Fitting a minibinder to the aromatic surface of PP2-B12

How can a small helical protein cover exposed aromatic rings while also satisfying the charged groups scattered among them? That is the problem posed by this site on the putative F-box protein PP2-B12 from Ipomoea triloba, where strands and loops mix tryptophans with acidic and basic side chains.

The target sequence, possibly a single domain, is MKILMNKPVKLNVSTMSLWFEARRLRIEWGDDTRYWIWTRDSEFGCEVAKLEKVSWFEIRLTFDVRCLSKMTCYSAYLVFKIESGRFQDVNTALAGVRYEEDKAIYGWMRGENRHSQVFLAKTKTYGDCGRFSDSRSDGWMEIKLGNFYVSSGNEGEVELQLWHVSDQFWMSGFIVRGIEVRPGNEG

The 63-residue starting binder is MSIDKKIIKAIKFVKELIKEAKEEGFSEDVQYELKKLLNILQYALVQVLKETGKGPKDLLDEQ

The predicted pose of the binder on its target:
């Protein structure tokens, strides 16, 4: 029996975007109900992951780019909500997008600071080095995790990461719906 | 002291360096390098916690 983590992505033919539901994401300790609660969103018919109580989290997605259009820049977006609860809201995180293979990242690309700051809460007092979340028409929020370029089709896999460490407060109320990958104009 | 607790202490120290660098008027380049160092330590902490089997609660379990 094959593992569903390699299941083909959902293609939205009207926008030419890819959709990865939360169950396709690698959420550290995601199956431990002390830390993450999975519920079914009846409006969209998918399971979503809600952060219950953690001092750190890490979410990853790895996928093959061969199904994507060549000579095209893509942007990856996390689709999420914040529901304030017992502990601090997840206000900020570090996000990154990179190719897993050496040919895409060899040279300067082994740098440990490939992550950039993203702001999940609706505050804008943080500086120039980060990206802010936007409201979607469906009532969810989204945040750009980063960009990647698909060239002539010899690429392997892209890895998306989102993580945060709090050394002072427990966090809760972060709800992950999934990741959307869209073609861009910066190709 | 365990390596994860030593990394936590290093994180706190780098946070102090960033605060002091800003207050003393060091350049944006200096401040960005210190912020990059902080992010490296935080990422290392997460990887150490994963490799030692510690979960998301173990960073704050002194409560």
């Amino acid at each position: 029996m094959k593992i569903l983590m390699n299941k083909p992505v959902k293609l939205n033919v009207s926008t030419m975007s890819l959709w990865f539901e939360a169950r396709r994401l690698r959420i550290e300790w995601g199956d431990d109900t002390r830390y993450w609660i999975w519920t079914r969103d009846s409006e969209f018919g998918c399971e979503v992951a809600k952060l219950e109580k953690v001092s750190w989290f890490e979410i990853r997605l790895t996928f093959d780019v061969r199904c994507l259009s060549k000579m095209t820049c893509y942007s990856a977006y996390l689709v999420f909500k914040i529901e304030s609860g017992r502990f601090q809201d997840v206000n900020t995180a570090l996000a990154g997008v990179r190719y897993e293979e050496d040919k895409a990242i060899y040279g300067w690309m082994r740098g440990e600071n490939r992550h950039s700051q993203v702001f999940l809460a609706k505050t804008k007092t943080y500086g120039d080095c980060g990206r802010f979340s936007d409201s979607r028409s469906d009532g969810w929020m989204e945040i750009k995790l980063g960009n990647f370029y698909v060239s002539s089709g010899n690429e392997g896999e892209v890895e998306l990461q989102l993580w945060h460490v709090s050394d002072q407060f427990w966090m809760s109320g972060f709800i992950v719906r999934g990741i959307e990958v869209r073609p861009g104009n910066e190709g | 002291m365990s390596i994860d607790k030593k990394i936590i202490k290093a994180i706190k120290f780098v946070k102090e360096l960033i605060k002091e660098a800003k207050e003393e008027g060091f350049s944006e380049d200096v401040q960005y390098e210190l912020k990059k160092l902080l992010n490296i330590l935080q990422y290392a902490l997460v990887q150490v916690l994963k490799e030692t089997g510690k979960g998301p609660k173990d960073l704050l379990d002194e409560q």

Every structure here is predicted, and every outcome is inferred from those predictions rather than measured. The binder meets the target mainly through its second helix and the loop that follows. Each step mutates the best design so far, and residues belong to the binder unless assigned to the target.

What does I40N+K50N+L60N do, when I40 has no steady partner, K50 forms a salt bridge with target E58, and L60 lies against target S55 and D167 through W170? It is predicted to be harmful. The pose shifts, N50 hydrogen-bonds to target W29, and N60 keeps only target W170. Losing either the salt bridge or the leucine's packing could be responsible.

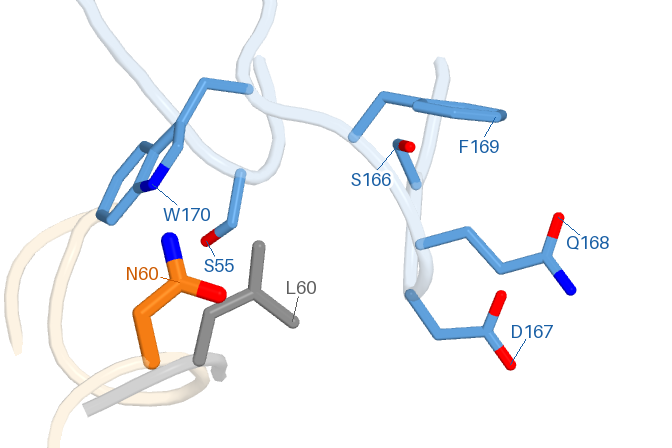
L60N is shown near target S55 and S166 through W170, with the old side chain gray, the new one orange and target residues blue. Here and below, any dashes link polar atoms that lie close in one sampled model; a bond that most other predictions lack is treated as absent in the text.

Can Y43R replace a helix 2 tyrosine that rests on target H115 and W163 and hydrogen-bonds to target R60 and Q161? The variant is predicted to bind worse. No reliable pose emerges, but arginine plausibly lacks the ring's fit and brings positive charge near target R60.

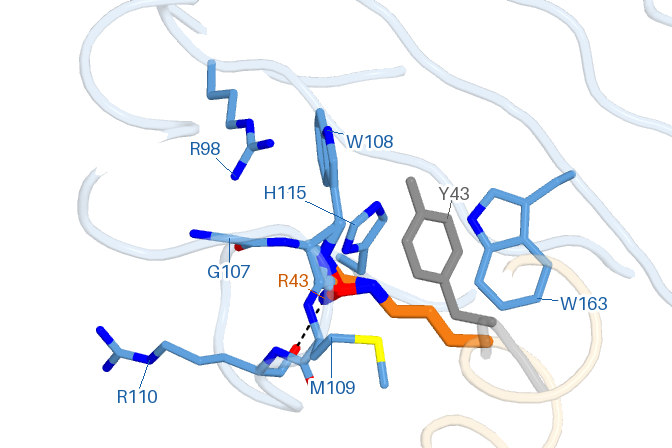
Y43R is shown with target R98, M109, H115 and W163.

What about K57Y, at a loop lysine that touches target Y35 and W170 near the like-charged target R34? It is predicted to be harmless, without gain, and is not kept. Tyrosine touches the same rings and removes the charge, so that repulsion probably costs little.

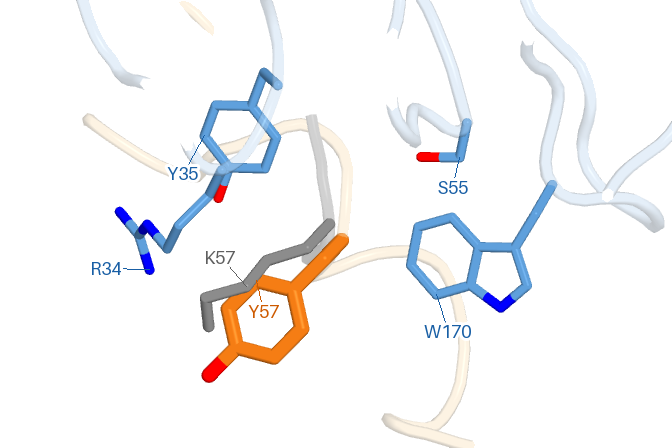
K57Y is shown with target R34, Y35 and W170.

How does K36R+Y43Q+L60Y fare, changing the unengaged K36, the tyrosine on target W163 and the leucine on target F169 and W170? It is predicted to bind far worse. The binder cannot be placed confidently, perhaps because two packing sites change together.

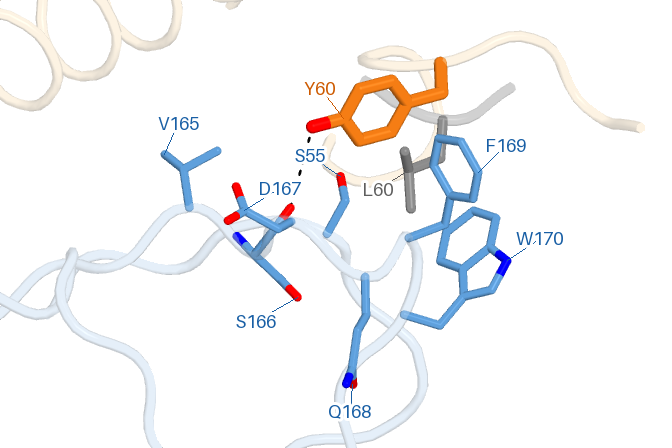
L60Y is shown with target S55 and V165 through W170.

And Y43E+L45K+G55A, which alters that tyrosine, a leucine grazing target V165 and a glycine whose backbone bonds to target W56? This is predicted to be very harmful. There is no dependable pose to inspect, though putting charges on a packing face is a plausible cause.

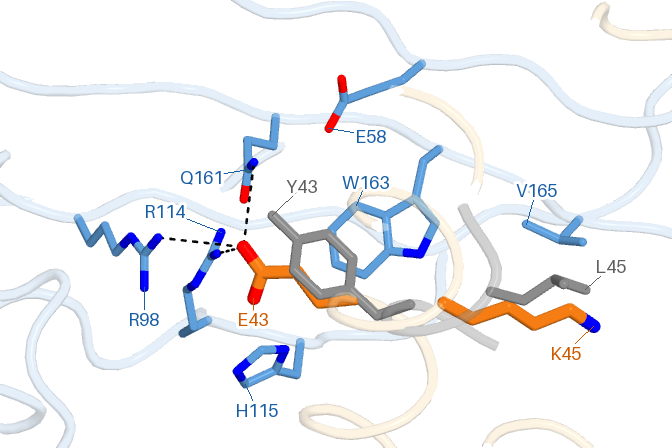
Y43E+L45K is shown with target H115, Q161, W163 and V165.

What happens with K50L, given that this helix 2 lysine pairs with target E58 but also sits near the positive target R60? Predicted binding is far worse, and the pose becomes uncertain. The salt bridge, which leucine cannot make, apparently outweighs the repulsion.

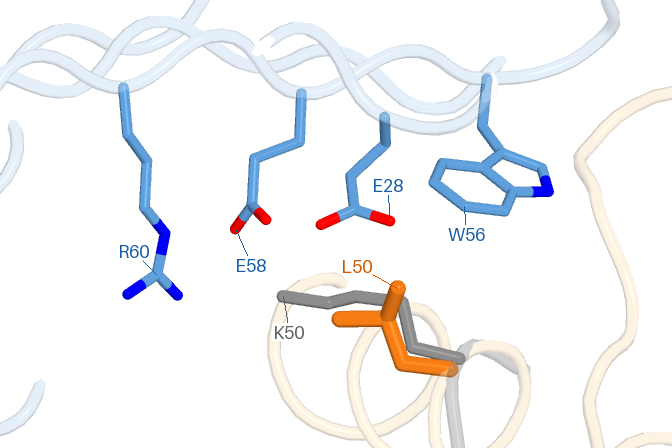
K50L is laid onto the earlier pose beside target E28, W56, E58 and R60.

Does V46L matter, at a helix 2 valine touching only target W56? It is predicted to be very helpful and is carried forward. Leucine reaches target W56, E58, W163 and V165, probably filling space between the tryptophans. Hydrogen bonds from Y43 to target R60 and from Q47 to target E58 disappear, suggesting that this packing is worth more.

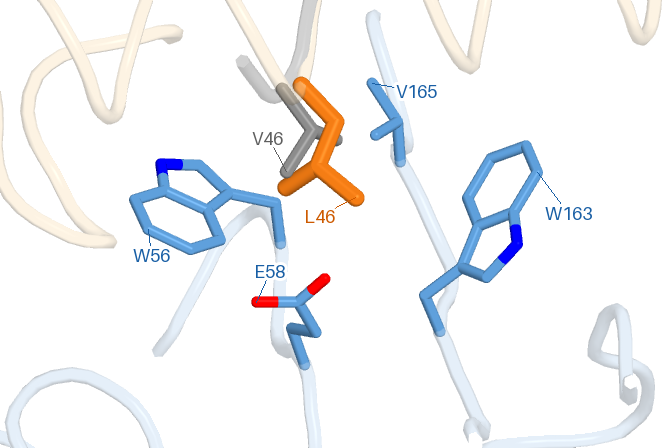
V46L is shown with target W56, E58, W163 and V165.

What of G55A+K57R+D61E in the loop, where G55 bonds to target W56, K57 touches target Y35, K53 and W170, and D61 is free? The result is predicted to bind better and becomes the best design so far. A55 keeps its backbone bond and adds packing against target W29 and Y35. R57 hydrogen-bonds to the backbone of target R34 and K53, while E61 only brushes target W170. The added methyl and arginine's hydrogen-bond donors may both contribute, but neither is tested alone.

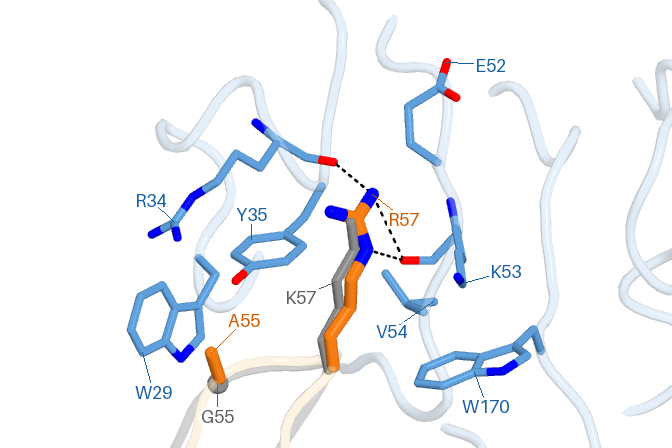
G55A+K57R is shown with target W29, R34, Y35, K53 and W170.

What comes of E24K+E28Q+N39I, changing two glutamates without steady contacts and a helix 2 asparagine on target L94? It is predicted to be harmless but no better, and is set aside. I39 adds contact with target W163, so extra contact need not mean improvement.

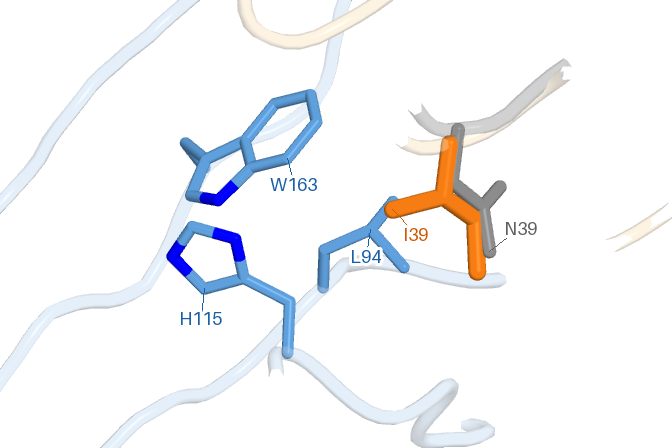
N39I is shown with target L94, H115 and W163.

How about N39W+G53I+P56S, when N39 touches target L94, G53 skims target W29, and P56 nestles among target W29, Y35, V54 and W56? It is predicted to bind far worse. W39 adds target Q117 and I53 leans on target W29, but S56 retains only target W56, and several of the loop's backbone hydrogen bonds vanish. Proline's rigid ring may hold this loop in shape.

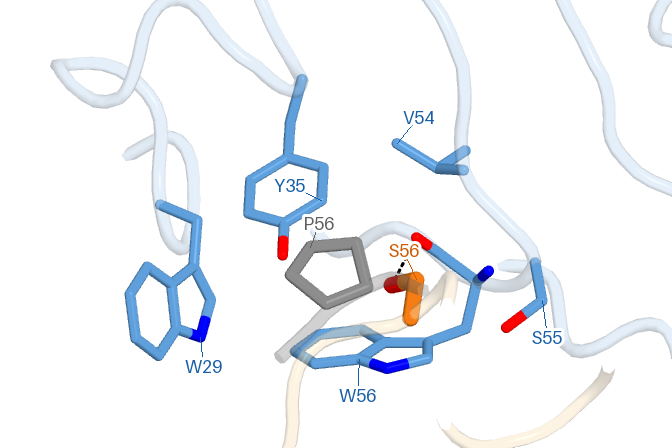
P56S is shown with target W29, Y35 and V54 through W56.

What does K36N+N39I+V48S do, when of these helix 2 residues only N39 has a steady partner, target L94? Predicted binding is about the same, and the mutations are not kept. I39 again reaches target W163 and N36 grazes target R114. Elsewhere, K50 gains a salt bridge to target E28 while L46 loses target V165, changes that may offset each other.

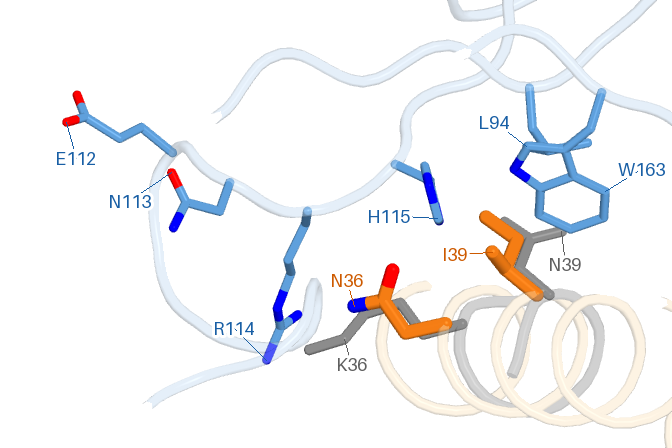
K36N+N39I is shown with target L94, R114 and W163.

And E28Q+K36N+N39I, combining two unengaged positions with the same asparagine on target L94? This too is predicted to be harmless and is left behind. Q28 stays free, while N36 and I39 repeat their new contacts, which seem to count for little.

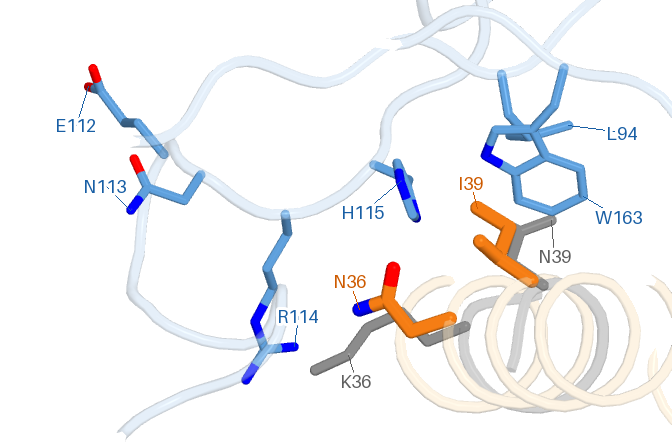
K36N+N39I is shown near target L94, E112 through H115 and W163.

What follows from N39V+P56W+E62V, changing that asparagine, the proline beside target W29 and Y35, and a free glutamate? It is predicted to be very harmful. V39 adds target M109 and W163, but the new tryptophan touches only target Y35 and W170. The backbone bonds to target S55 are lost, as are the hydrogen bonds of R57. Tryptophan, like serine, probably cannot reproduce proline's fit.

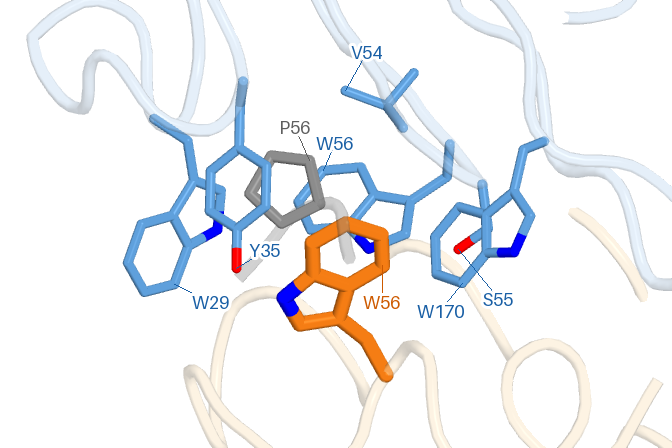
P56W is shown with target W29, Y35, W56 and W170, with the old binder laid onto the new pose.

Can K50S stand in for the lysine lying across target E28, W56 and E58? It is predicted to bind far worse, with no trustworthy pose. Since both leucine and a small polar residue fall short, the position likely needs lysine's charge and reach.

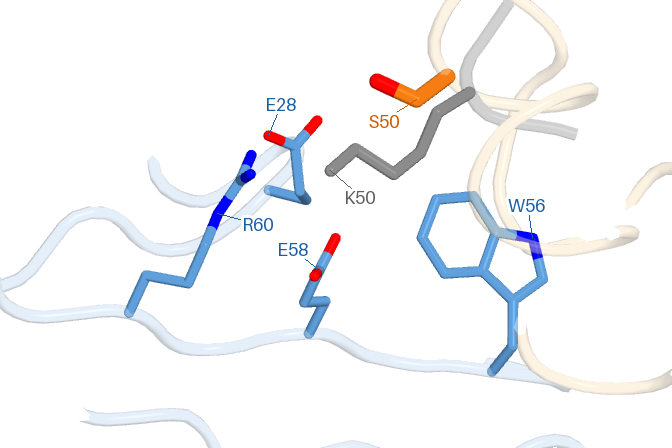
K50S is shown with target E28, W56, E58 and R60.

Where does K36Y+Q42N+L60A lead, with K36 free, Q42 on target W163 and L60 against target S55 and D167 through W170? It is predicted to be very harmful. Y36 gains hydrogen bonds to target M109 and R114, and N42 still touches target W163, but A60 keeps only target F169 and W170. Alanine is probably too small to fill the leucine's place.

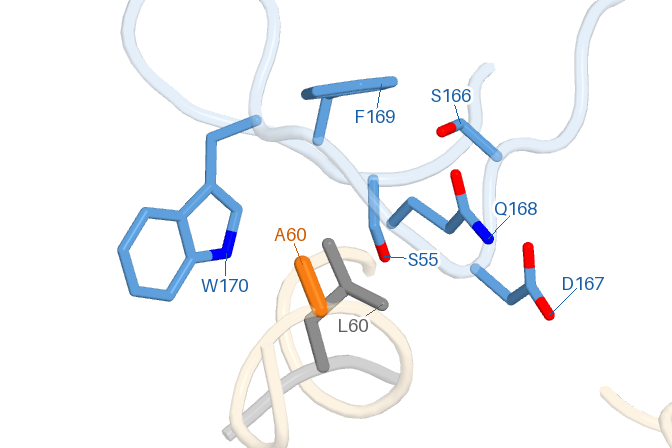
L60A is shown with target S55 and S166 through W170.

What about Y43V+L46F+E61A, changing the tyrosine bonded to target Q161, the leucine between target W56 and W163, and a glutamate brushing target W170? Predicted binding is far worse. F46 keeps the leucine's partners, whereas V43 retains only target W163. Losing the tyrosine is a likely cause, though phenylalanine's bulk may contribute.

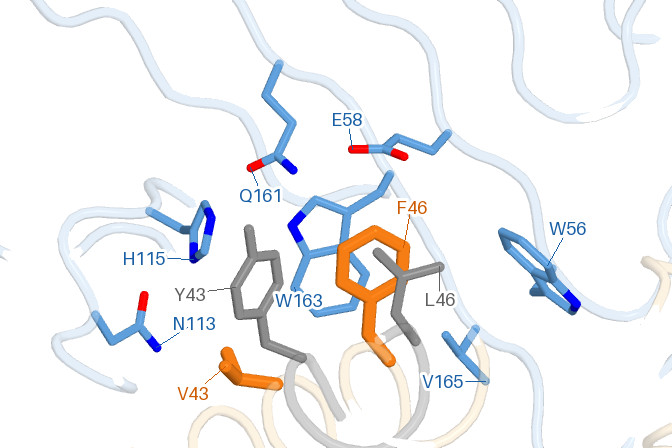
Y43V+L46F is shown with target W56, H115, Q161 and W163.

How does K15E+N39K+L46I fare, when K15 on helix 1 pairs with target D167, N39 touches target L94 and L46 spans the target's tryptophans? It is predicted to bind far worse. I46 keeps the same partners and K39 stays on target L94, but E15 now faces a like charge and R57 loses its hydrogen bonds. The charge reversal is a reasonable suspect, although it is not isolated.

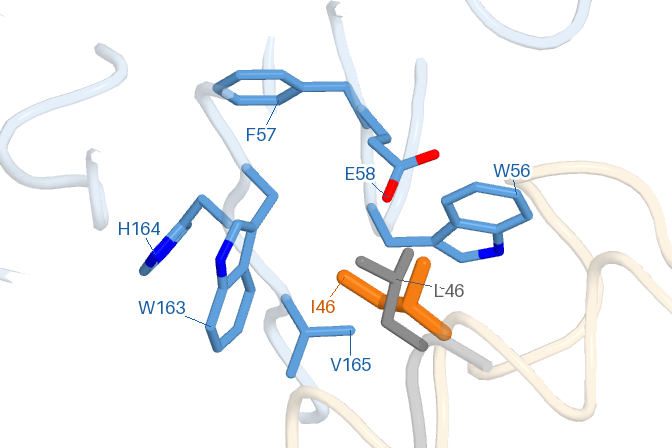
L46I is shown with target W56, E58, W163 and V165.

What does K36N do alone, at a lysine with no steady partner? It is predicted to be harmless, with no gain, and is not adopted. N36 merely skims target R114, as might be expected at the rim of an interface.

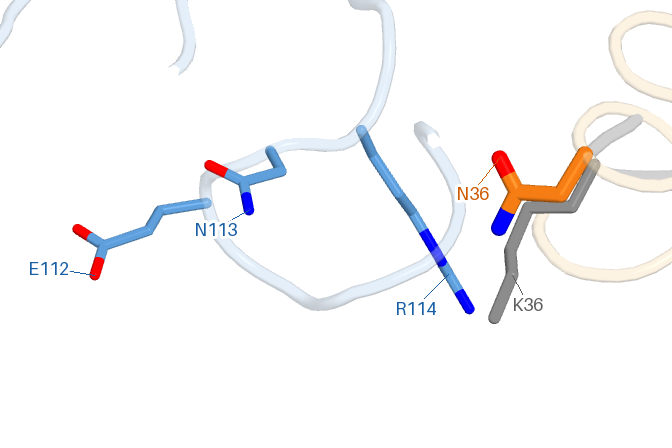
K36N is shown with target E112, N113 and R114.

The best design overall carries V46L+G55A+K57R+D61E, has a confidently modelled interface and is predicted to bind far better than the start. Its sequence is MSIDKKIIKAIKFVKELIKEAKEEGFSEDVQYELKKLLNILQYALLQVLKETGKAPRDLLEEQ

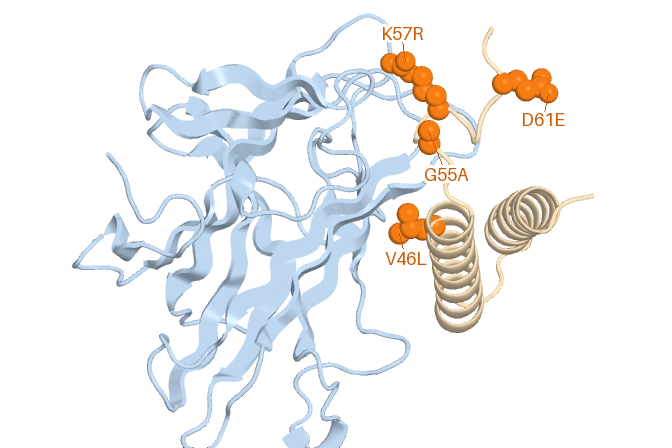
The final complex is shown with the target pale blue, the binder pale orange and the mutated side chains as orange spheres.

What, then, does this target want? On helix 2, the predictions favor leucine at 46 to span target W56 and W163, tyrosine at 43 against target H115, Q161 and W163, and lysine at 50 to pair with target E58. Single mutations support all three. Combined mutations, which are less decisive, favor alanine at 55 and proline at 56 against target W29 and Y35, arginine at 57 to reach the target's backbone, leucine at 60 beside target F169 and W170, and lysine at 15 opposite target D167.

The predictions argue against removing the ring at 43 or the charge at 50, and more tentatively against replacing the proline, shrinking L60 or making position 15 acidic. Extra contacts from positions 36 and 39 bring no evident benefit. The clearest predicted gain comes from fitting a nonpolar side chain between the target's tryptophans while leaving the neighboring salt bridge intact.